Mutating an antibody Fv against a Terrisporobacter XRE family regulator

A tyrosine in a loop of the target, an XRE family transcriptional regulator from Terrisporobacter, sits amid the antibody's binding site, offering both a ring to pack against and a hydroxyl for hydrogen bonding. The structures and binding changes described here are a computational model's predictions, not observations.

Target sequence: MENLETVKLMSLLNNIDDESNLDDFISNTLDNSKNIRLCEYFEEVFREKNLSKSTVIKNADLDRTYGYEILRGDKKPSRDKILQLCIGGDFTLAETNKALKIGNCGELYPKIMRDSVIIFGINKNLNILRINELLSSYNVALLGYE

Starting antibody: VH: QVQLVQSGAEVKKPGSSVKVSCKASGYTSSILVFHWVRQAPGQGLEWMGWIIVDYDVEQYNEKFKGRVTITADKSTSTAYMELSSLRSEDTAVYYCARVPQGILYWGQGTTVTVSS VL: DIQMTQSPSSLSASVGDRVTITCKASQNIEKYLAWYQQKPGKAPKSLISSASTLQSGVPSRFSGSGSGTDFTLTISSLQPEDFATYFCQQLYFLPTTFGQGTKVEIK

Predicted starting complex, target first:
């Protein structure tokens, strides 16, 4: 994602024939490149989906206190905790991978078996229980049990 | 108790096809996933693919893609593995497997012999 | 595909011996490694999951260790029922792959 925007920016700079197009691209790129904290990103997506923090934490199968600490920015969640919040918040795959990137975690990668199962679950809108049934059926680690 | 019962041994000619069945019983899980693995004589295990029966979605080891078809019938809790264009090197014991709730269960195996 | 290399390919040992079997992955597979025991004419039996987690009903003389690329199955005191072939399997990358096996024979 970020590499693609960098390539677009460099391409525009190499072709400085229309400053108005450059100004528009820079303005849109700066808006898209805002540094956002993970908790701010979660709150933004929850608001767009009309989901309360309490509902997401419950659906994520997280301890209530710990869930709120993550969403306030008081605790840095592990990759699995980010995934649980994304699943509990009905995130798309793109939204989930953005959350992982913001949280300095690796994106879901389809060549990794556990990740491919989680990708499938996200794309089918499965809840944590159903995703864990699948993960168990592939003999890999469950979400929320490590 | 979970059981996996496979169809009986088969002797096939080169160029033909074989379809092995695997019936699961003694379970109440809502998600049904079958794995298929084979073992040639004196050799190790080789993963062939799996199917998520509830969603009718399968994934194959690319080595077998194009010759293997994995299907299932949710109403009978039965999975099928069909291997086409058989060769002598396809002589093997074919196993189905499931991991309901973290416990691995294997079928008894189905011996397929490919000979002229 | 991830290559799983077992060592040794076979060994002979006496009842009571400590037996060590190694499994090396061609890439980092974290702890996503399983060990199986197989006796002639039988389906494999799960021994160890996640590199070190002993499966239910498996005797405590079996143990697993390792992470990353180097893994070990240990039988602390070999019993007559332990002569079998042992396989490792990586469950981290698709396609999942198995080691070639280690045959343990009792002298």
């Amino acid at each position: 994602m970020e590499n693609l925007e960098t390539v677009k920016l460099m391409s525009l700079l190499n072709n400085i024939d229309d400053e108005s197009n450059l100004d528009d691209f820079i303005s849109n790129t700066l808006d898209n490149s805002k540094n956002i904290r993970l908790c701010e990103y979660f709150e933004e997506v929850f608001r767009e989906k009309n989901l309360s923090k309490s509902t997401v934490i419950k659906n994520a199968d997280l301890d209530r206190t710990y869930g709120y600490e993550i969403l306030r920015g008081d605790k840095k969640p592990s990759r699995d905790k980010i995934l649980q919040l994304c699943i509990g918040g009905d995130f798309t795959l793109a939204e989930t991978n953005k959350a992982l990137k913001i949280g300095n975690c690796g994106e879901l990668y389809p060549k990794i078996m556990r990740d491919s199962v989680i990708i499938f679950g996200i794309n089918k809108n499965l809840n944590i229980l159903r995703i864990n049934e699948l993960l168990s059926s592939y003999n890999v680690a469950l979400l929320g049990y490590e | 108790q979970v059981q996996l019962v496979q169809s009986g041994a088969e002797v096939k000619k080169p160029g033909s096809s074989v379809k092995v069945s695997c019936k699961a019983s003694g379970y109440t899980s809502s998600i049904l996933v079958f794995h298929w693995v084979r073992q040639a004589p004196g050799q190790g295990l080789e993963w062939m693919g799996w199917i998520i029966v509830d969603y009718d979605v399968e994934q194959y080891n690319e080595k077998f893609k194009g010759r293997v078809t994995i299907t299932a019938d949710k109403s009978t809790s039965t999975a099928y593995m069909e291997l086409s264009s058989l060769r002598s090197e396809d002589t093997a014991v074919y196993y189905c497997a499931r991991v309901p709730q973290g416990i691995l269960y294997w079928g008894q195996g189905t011996t397929v012999t490919v000979s002229s | 595909d991830i290559q799983m290399t077992q060592s040794p390919s076979s060994l002979s040992a006496s009842v009571g011996d400590r037996v060590t079997i190694t499994c090396k992955a061609s890439q980092n597979i974290e702890k996503y490694l399983a060990w199986y025991q197989q006796k002639p004419g039988k389906a494999p039996k799960s021994l160890i999951s996640s590199a070190s987690t002993l499966q239910s009903g498996v005797p405590s003389r079996f143990s697993g260790s390792g992470s990353g690329t180097d893994f070990t199955l240990t039988i602390s005191s070999l019993q007559p029922e332990d002569f079998a072939t042992y396989f490792c399997q990586q469950l981290y990358f698709l396609p999942t792959t198995f080691g070639q096996g280690t045959k343990v024979e009792i002298k």

Numbering runs sequentially along each chain. Antibody residues are marked VH or VL, and unmarked ones, such as that tyrosine, Tyr138, belong to the target. Each mutant is built on the running best and compared with it.

Mutant 1. VL Phe93Trp replaces a CDR-L3 ring that rests on Ile112. The mutant is predicted to bind better and becomes the running best. Tryptophan keeps that contact, while VL Thr96 takes over from VL Leu91 against Met113. The larger ring probably covers this target loop more fully.

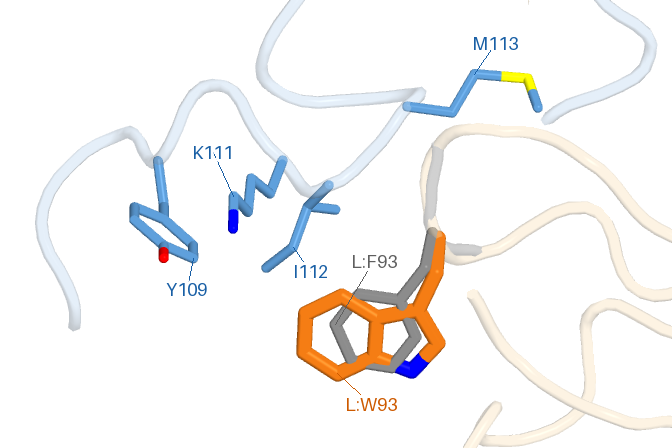
VL Phe93Trp near Ile112 and Met113, with the old side chain gray, the new one orange and target residues blue. Here and below, any dashes link polar atoms that lie close in one sampled model; the discussion ignores those that don't recur across predictions.

Mutant 2. VH Ser30Arg + VH Ile52Thr changes a serine that grazes Glu133 and an isoleucine packed against Phe120 and Leu134. Predicted binding is worse, so the pair is dropped. The arginine lies near the like-charged Arg130, which VH Ile31 stops touching, and threonine only brushes Leu134 and Tyr138. Charge repulsion, lost hydrophobic packing or both could be responsible.

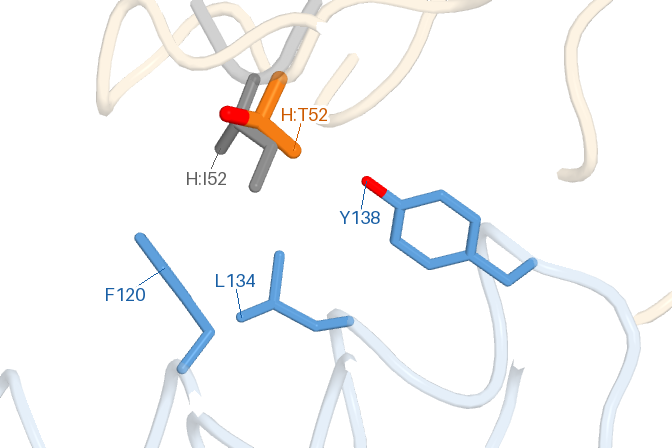
VH Ile52Thr with Phe120, Leu134 and Tyr138.

Mutant 3. VH Glu58Pro + VH Pro100Ile alters positions in CDR-H2 and CDR-H3 that have no steady hold on the target. This pair is predicted to bind better and is carried forward. Neither new residue makes a lasting contact, and the backbone hydrogen bond from VH Gly102 to Ser136 disappears. The contacts do not explain the gain.

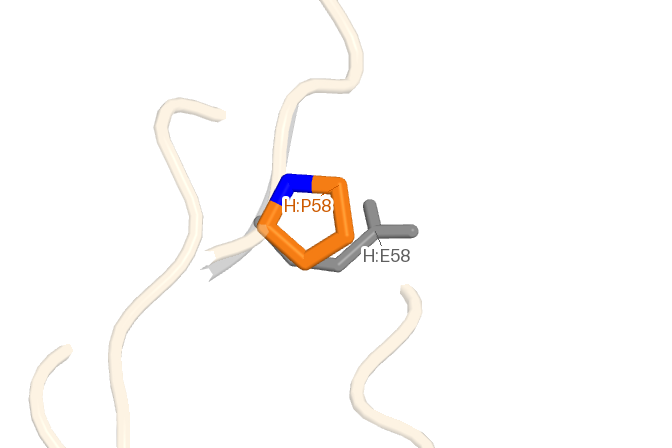
VH Glu58Pro, with no target residue close enough to draw.

Mutant 4. VH Tyr55Ile + VL Tyr32Asp replaces two tyrosines, the first lying against Phe120 and Leu126, the second against Val140 and Ala141. The mutant is predicted to bind far worse and is discarded. Isoleucine reaches Phe120 but not Leu126, and aspartate finds no steady partner. Both nonpolar patches lose cover, which likely explains the drop, though their shares cannot be separated.

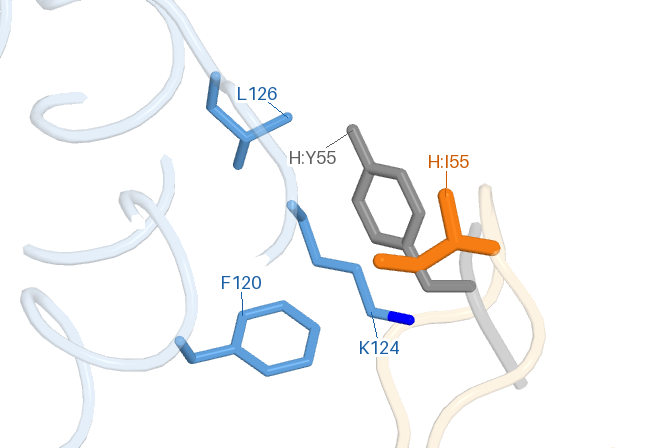
VH Tyr55Ile beside Phe120, Lys124 and Leu126.

Mutant 5. VH Gly102Asn + VL Leu91Lys changes a glycine that skims Ser136 and a leucine loosely touching Met113 and the stretch from Tyr138 to Val140. Predicted binding is about the same, and the running best stands. Both new side chains make only glancing contacts, and VL Tyr32 loses Ala141. Trading one loose fit for another apparently matters little.

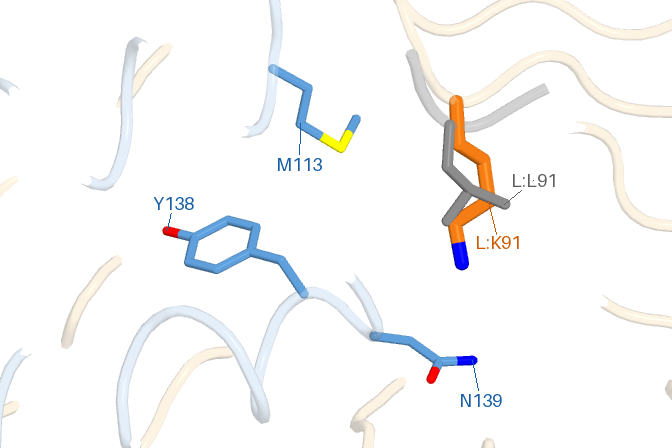
VL Leu91Lys with Met113, Tyr138 and Asn139.

Mutant 6. VH Ser30Thr adds a methyl group to a CDR-H1 residue that currently has no stable contact. The mutant is predicted to bind about as well as before and is not kept. Threonine forms a hydrogen bond to Glu133, but at the interface's edge such a bond may do little more than replace one with water.

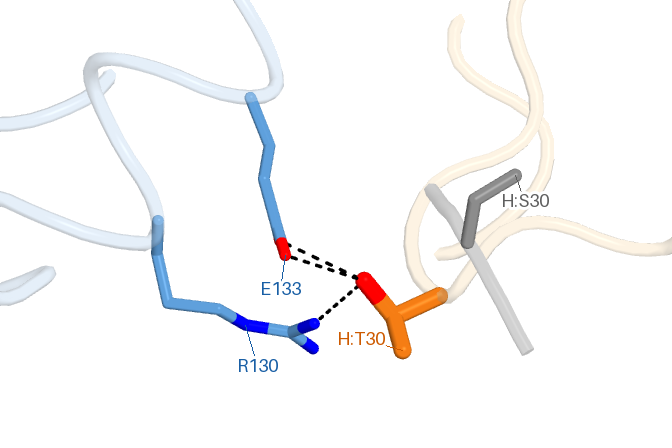
VH Ser30Thr near Arg130 and Glu133.

Mutant 7. VH Tyr55Met + VL Tyr92Gly changes the ring on Phe120 and Leu126, along with a tyrosine that packs against Ile112 and hydrogen bonds to Met113, backbone to backbone. Binding is predicted to be far worse, and neither mutation is retained. The complex cannot be modelled reliably, so its contacts are unknown. Losing both rings is a plausible cause, and glycine may also loosen CDR-L3.

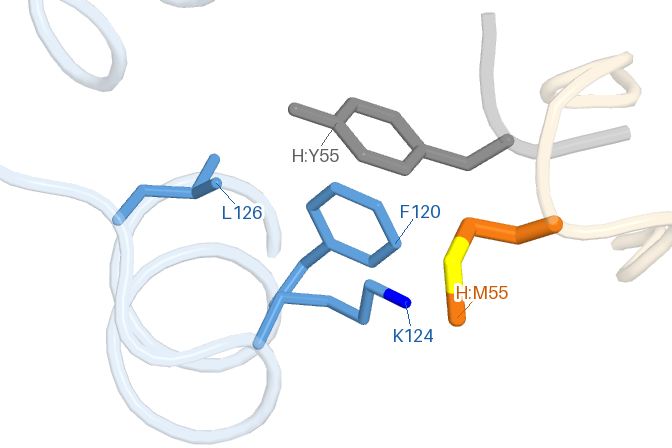
VH Tyr55Met with Phe120, Lys124 and Leu126.

Mutant 8. VH Val33Met + VH His35Asn changes a valine lying on Ser137 and Tyr138, and a histidine that touches Tyr138 and hydrogen bonds to the Ser137 backbone. The pair is predicted to bind worse and is set aside. Methionine preserves the valine's contacts, whereas asparagine holds neither of the histidine's. That points to VH position 35, although methionine could contribute.

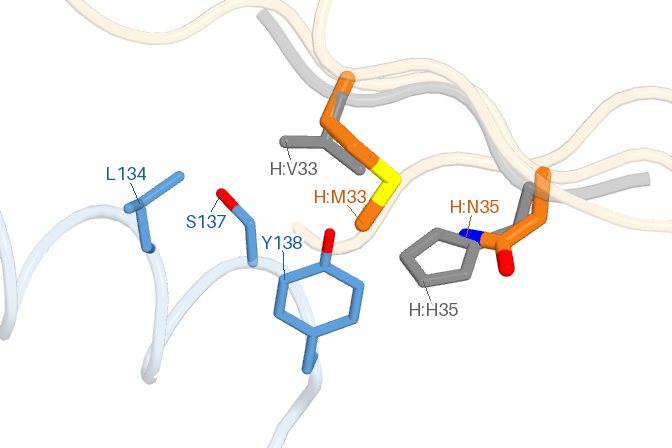
VH Val33Met + VH His35Asn beside Leu134, Ser137 and Tyr138.

Mutant 9. VH Ile31Leu + VH Tyr55Leu puts leucine in place of an isoleucine on Glu133 and Leu134 and the tyrosine on Phe120 and Leu126. The prediction is far worse binding, leaving the running best unchanged. VH Leu31 keeps the same partners and VL Trp93 picks up Lys111, but VH Leu55 misses Leu126. As in mutant 4, an aliphatic side chain seems a poor substitute for the ring.

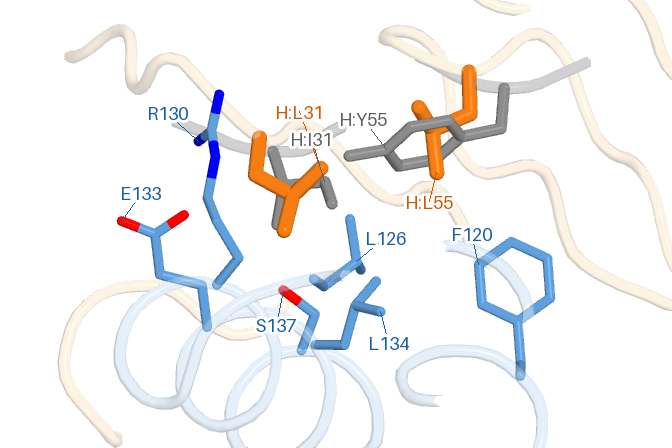
VH Ile31Leu + VH Tyr55Leu with Phe120, Leu126, Glu133 and Leu134.

Mutant 10. VH Tyr55Phe + VH Gly102Tyr removes the hydroxyl from the ring on Phe120 and Leu126 and enlarges the glycine bordering Ser136. Predicted binding is essentially unchanged, and the pair is not adopted. Phenylalanine holds both partners and adds Lys124, while the new tyrosine just grazes Leu142. The ring at VH position 55 appears to matter more than its hydroxyl, though every test here includes a second mutation.

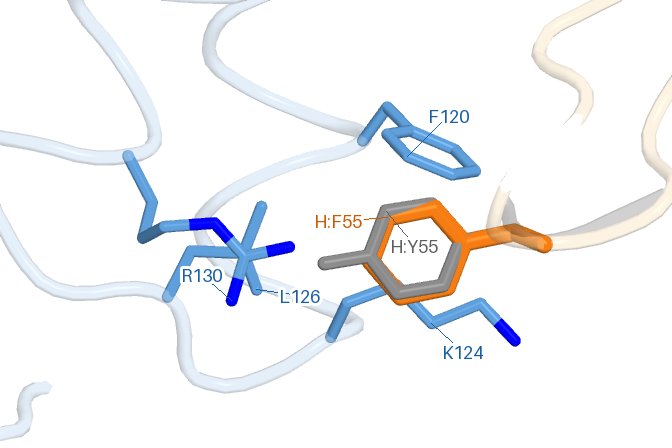
VH Tyr55Phe among Phe120, Lys124, Leu126 and Arg130.

Mutant 11. VL Trp93Phe restores the original residue where tryptophan now contacts both Tyr109 and Ile112. The reversion is predicted to bind worse, so tryptophan stays. Phenylalanine retains only Ile112, supporting the idea that the larger ring helps by covering more of this loop.

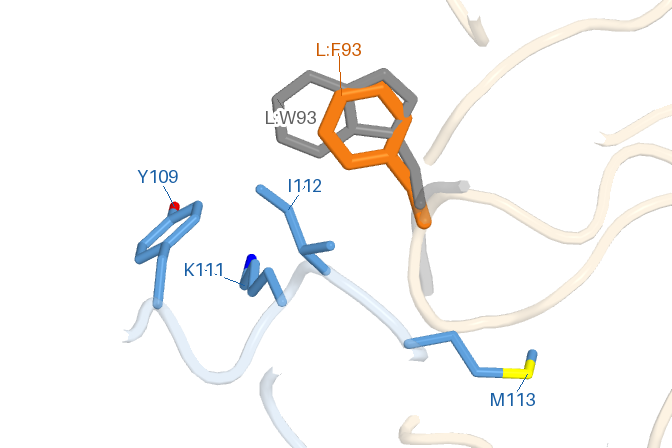
VL Trp93Phe with Tyr109, Lys111, Ile112 and Met113.

Mutant 12. VH Trp50Met replaces a CDR-H2 residue that packs against Met113 and Tyr138 and hydrogen bonds to the latter. Predicted binding stays about level, and the mutation is not taken up. Methionine still contacts Tyr138, though not Met113, and VH Val33 slips off Tyr138. A new hydrogen bond from VH Gln59 to Tyr138 may offset these losses.

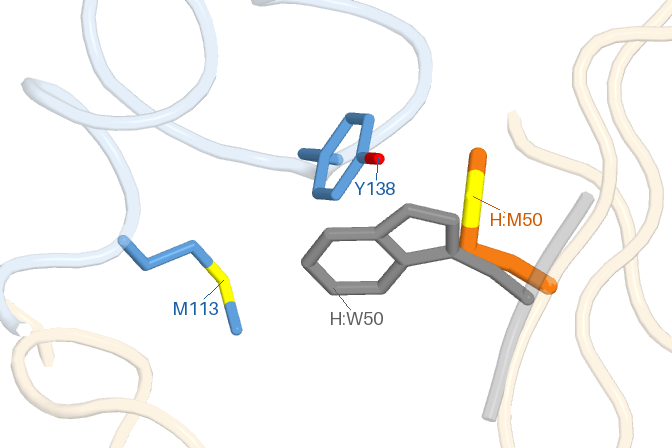
VH Trp50Met beside Met113 and Tyr138.

Mutant 13. VH Leu104Asn + VL Leu91Trp changes a CDR-H3 leucine with no steady contact and the leucine loosely touching Met113 and Tyr138 through Val140. The mutant is predicted to bind better and becomes the running best. Asparagine hydrogen bonds to Asn139, and tryptophan packs against Tyr138 and Asn139. Elsewhere, VH Tyr55 gains a hydrogen bond to Arg130 and VL Leu94 packs against Lys111. A snugger fit around Asn139 is a likely reason, but neither mutation can be credited alone.

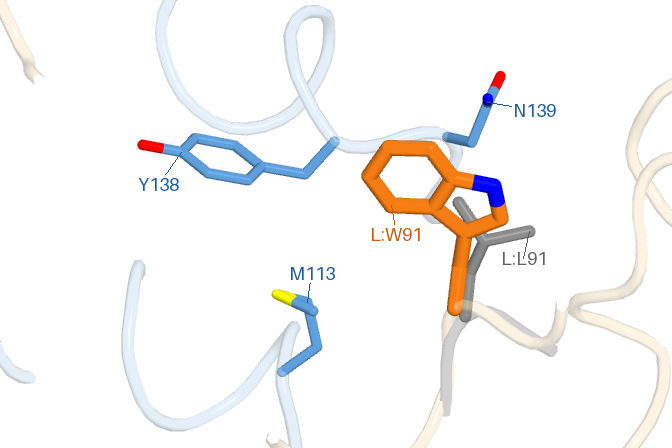
VL Leu91Trp with Met113, Tyr138 and Asn139.

Mutant 14. VH Ser30Tyr + VH Val33Trp enlarges a serine now hydrogen bonded to Glu133 and the valine on Ser137 and Tyr138. The pair is predicted to bind far worse and is dropped. Tyrosine finds no stable partner, while tryptophan keeps the valine's contacts and adds Leu134. The antibody shifts, bringing VH Val99 onto Tyr138 but separating VH Ile31 from Arg130 and breaking the hydrogen bonds from VH His35 to Ser137 and VH Trp50 to Tyr138. The added bulk probably crowds the site.

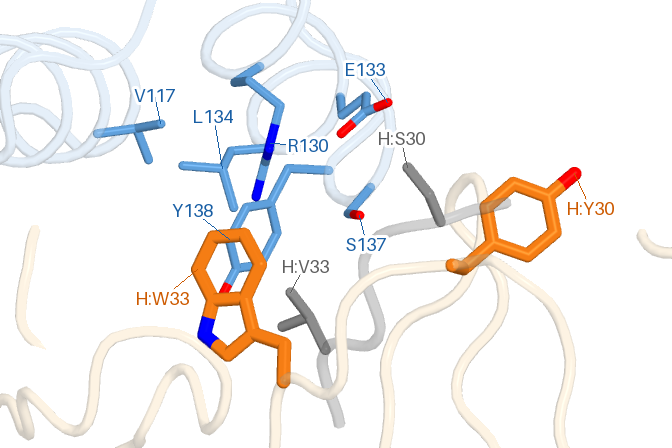
VH Ser30Tyr + VH Val33Trp near Glu133, Leu134, Ser137 and Tyr138.

The best design overall is mutant 13, carrying VH Glu58Pro + VH Pro100Ile + VH Leu104Asn + VL Leu91Trp + VL Phe93Trp. Its interface is modelled with confidence, and it is predicted to bind far better than the starting antibody.

Final antibody: VH: QVQLVQSGAEVKKPGSSVKVSCKASGYTSSILVFHWVRQAPGQGLEWMGWIIVDYDVPQYNEKFKGRVTITADKSTSTAYMELSSLRSEDTAVYYCARVIQGINYWGQGTTVTVSS VL: DIQMTQSPSSLSASVGDRVTITCKASQNIEKYLAWYQQKPGKAPKSLISSASTLQSGVPSRFSGSGSGTDFTLTISSLQPEDFATYFCQQWYWLPTTFGQGTKVEIK

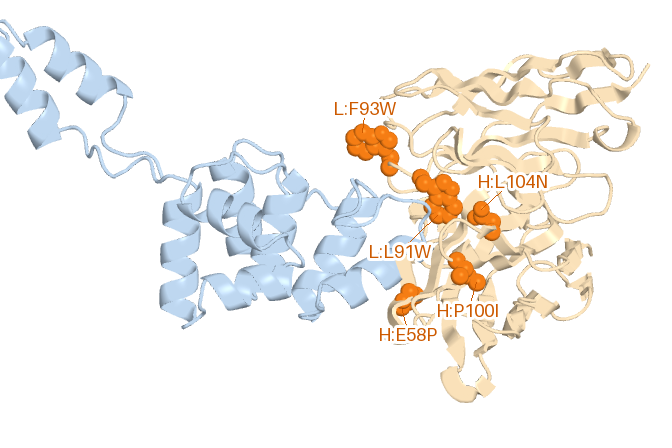
The whole final complex, with the target pale blue, the antibody pale orange and side chains that differ from the start as orange spheres.

Against this target, the predictions favor broad rings on nonpolar surfaces. The clearest case is tryptophan at VL position 93, over Tyr109 and Ile112. They also favor an aromatic residue at VH position 55 across Phe120 and Leu126 and, on evidence likewise drawn from paired mutations, keeping VH Ile52, VL Tyr32 and VL Tyr92.

Around Ser137, Tyr138 and Asn139, the favored arrangement is a compact VH Val33, the hydrogen-bonding VH His35, and VL Trp91 together with VH Asn104. VH position 50 accepts tryptophan or methionine, while VH Pro58 and VH Ile100 help as a pair for reasons the contacts leave open. The predictions argue against aliphatic replacements for VH Tyr55, positive charge near Arg130, and extra bulk at VH positions 30 and 33 together.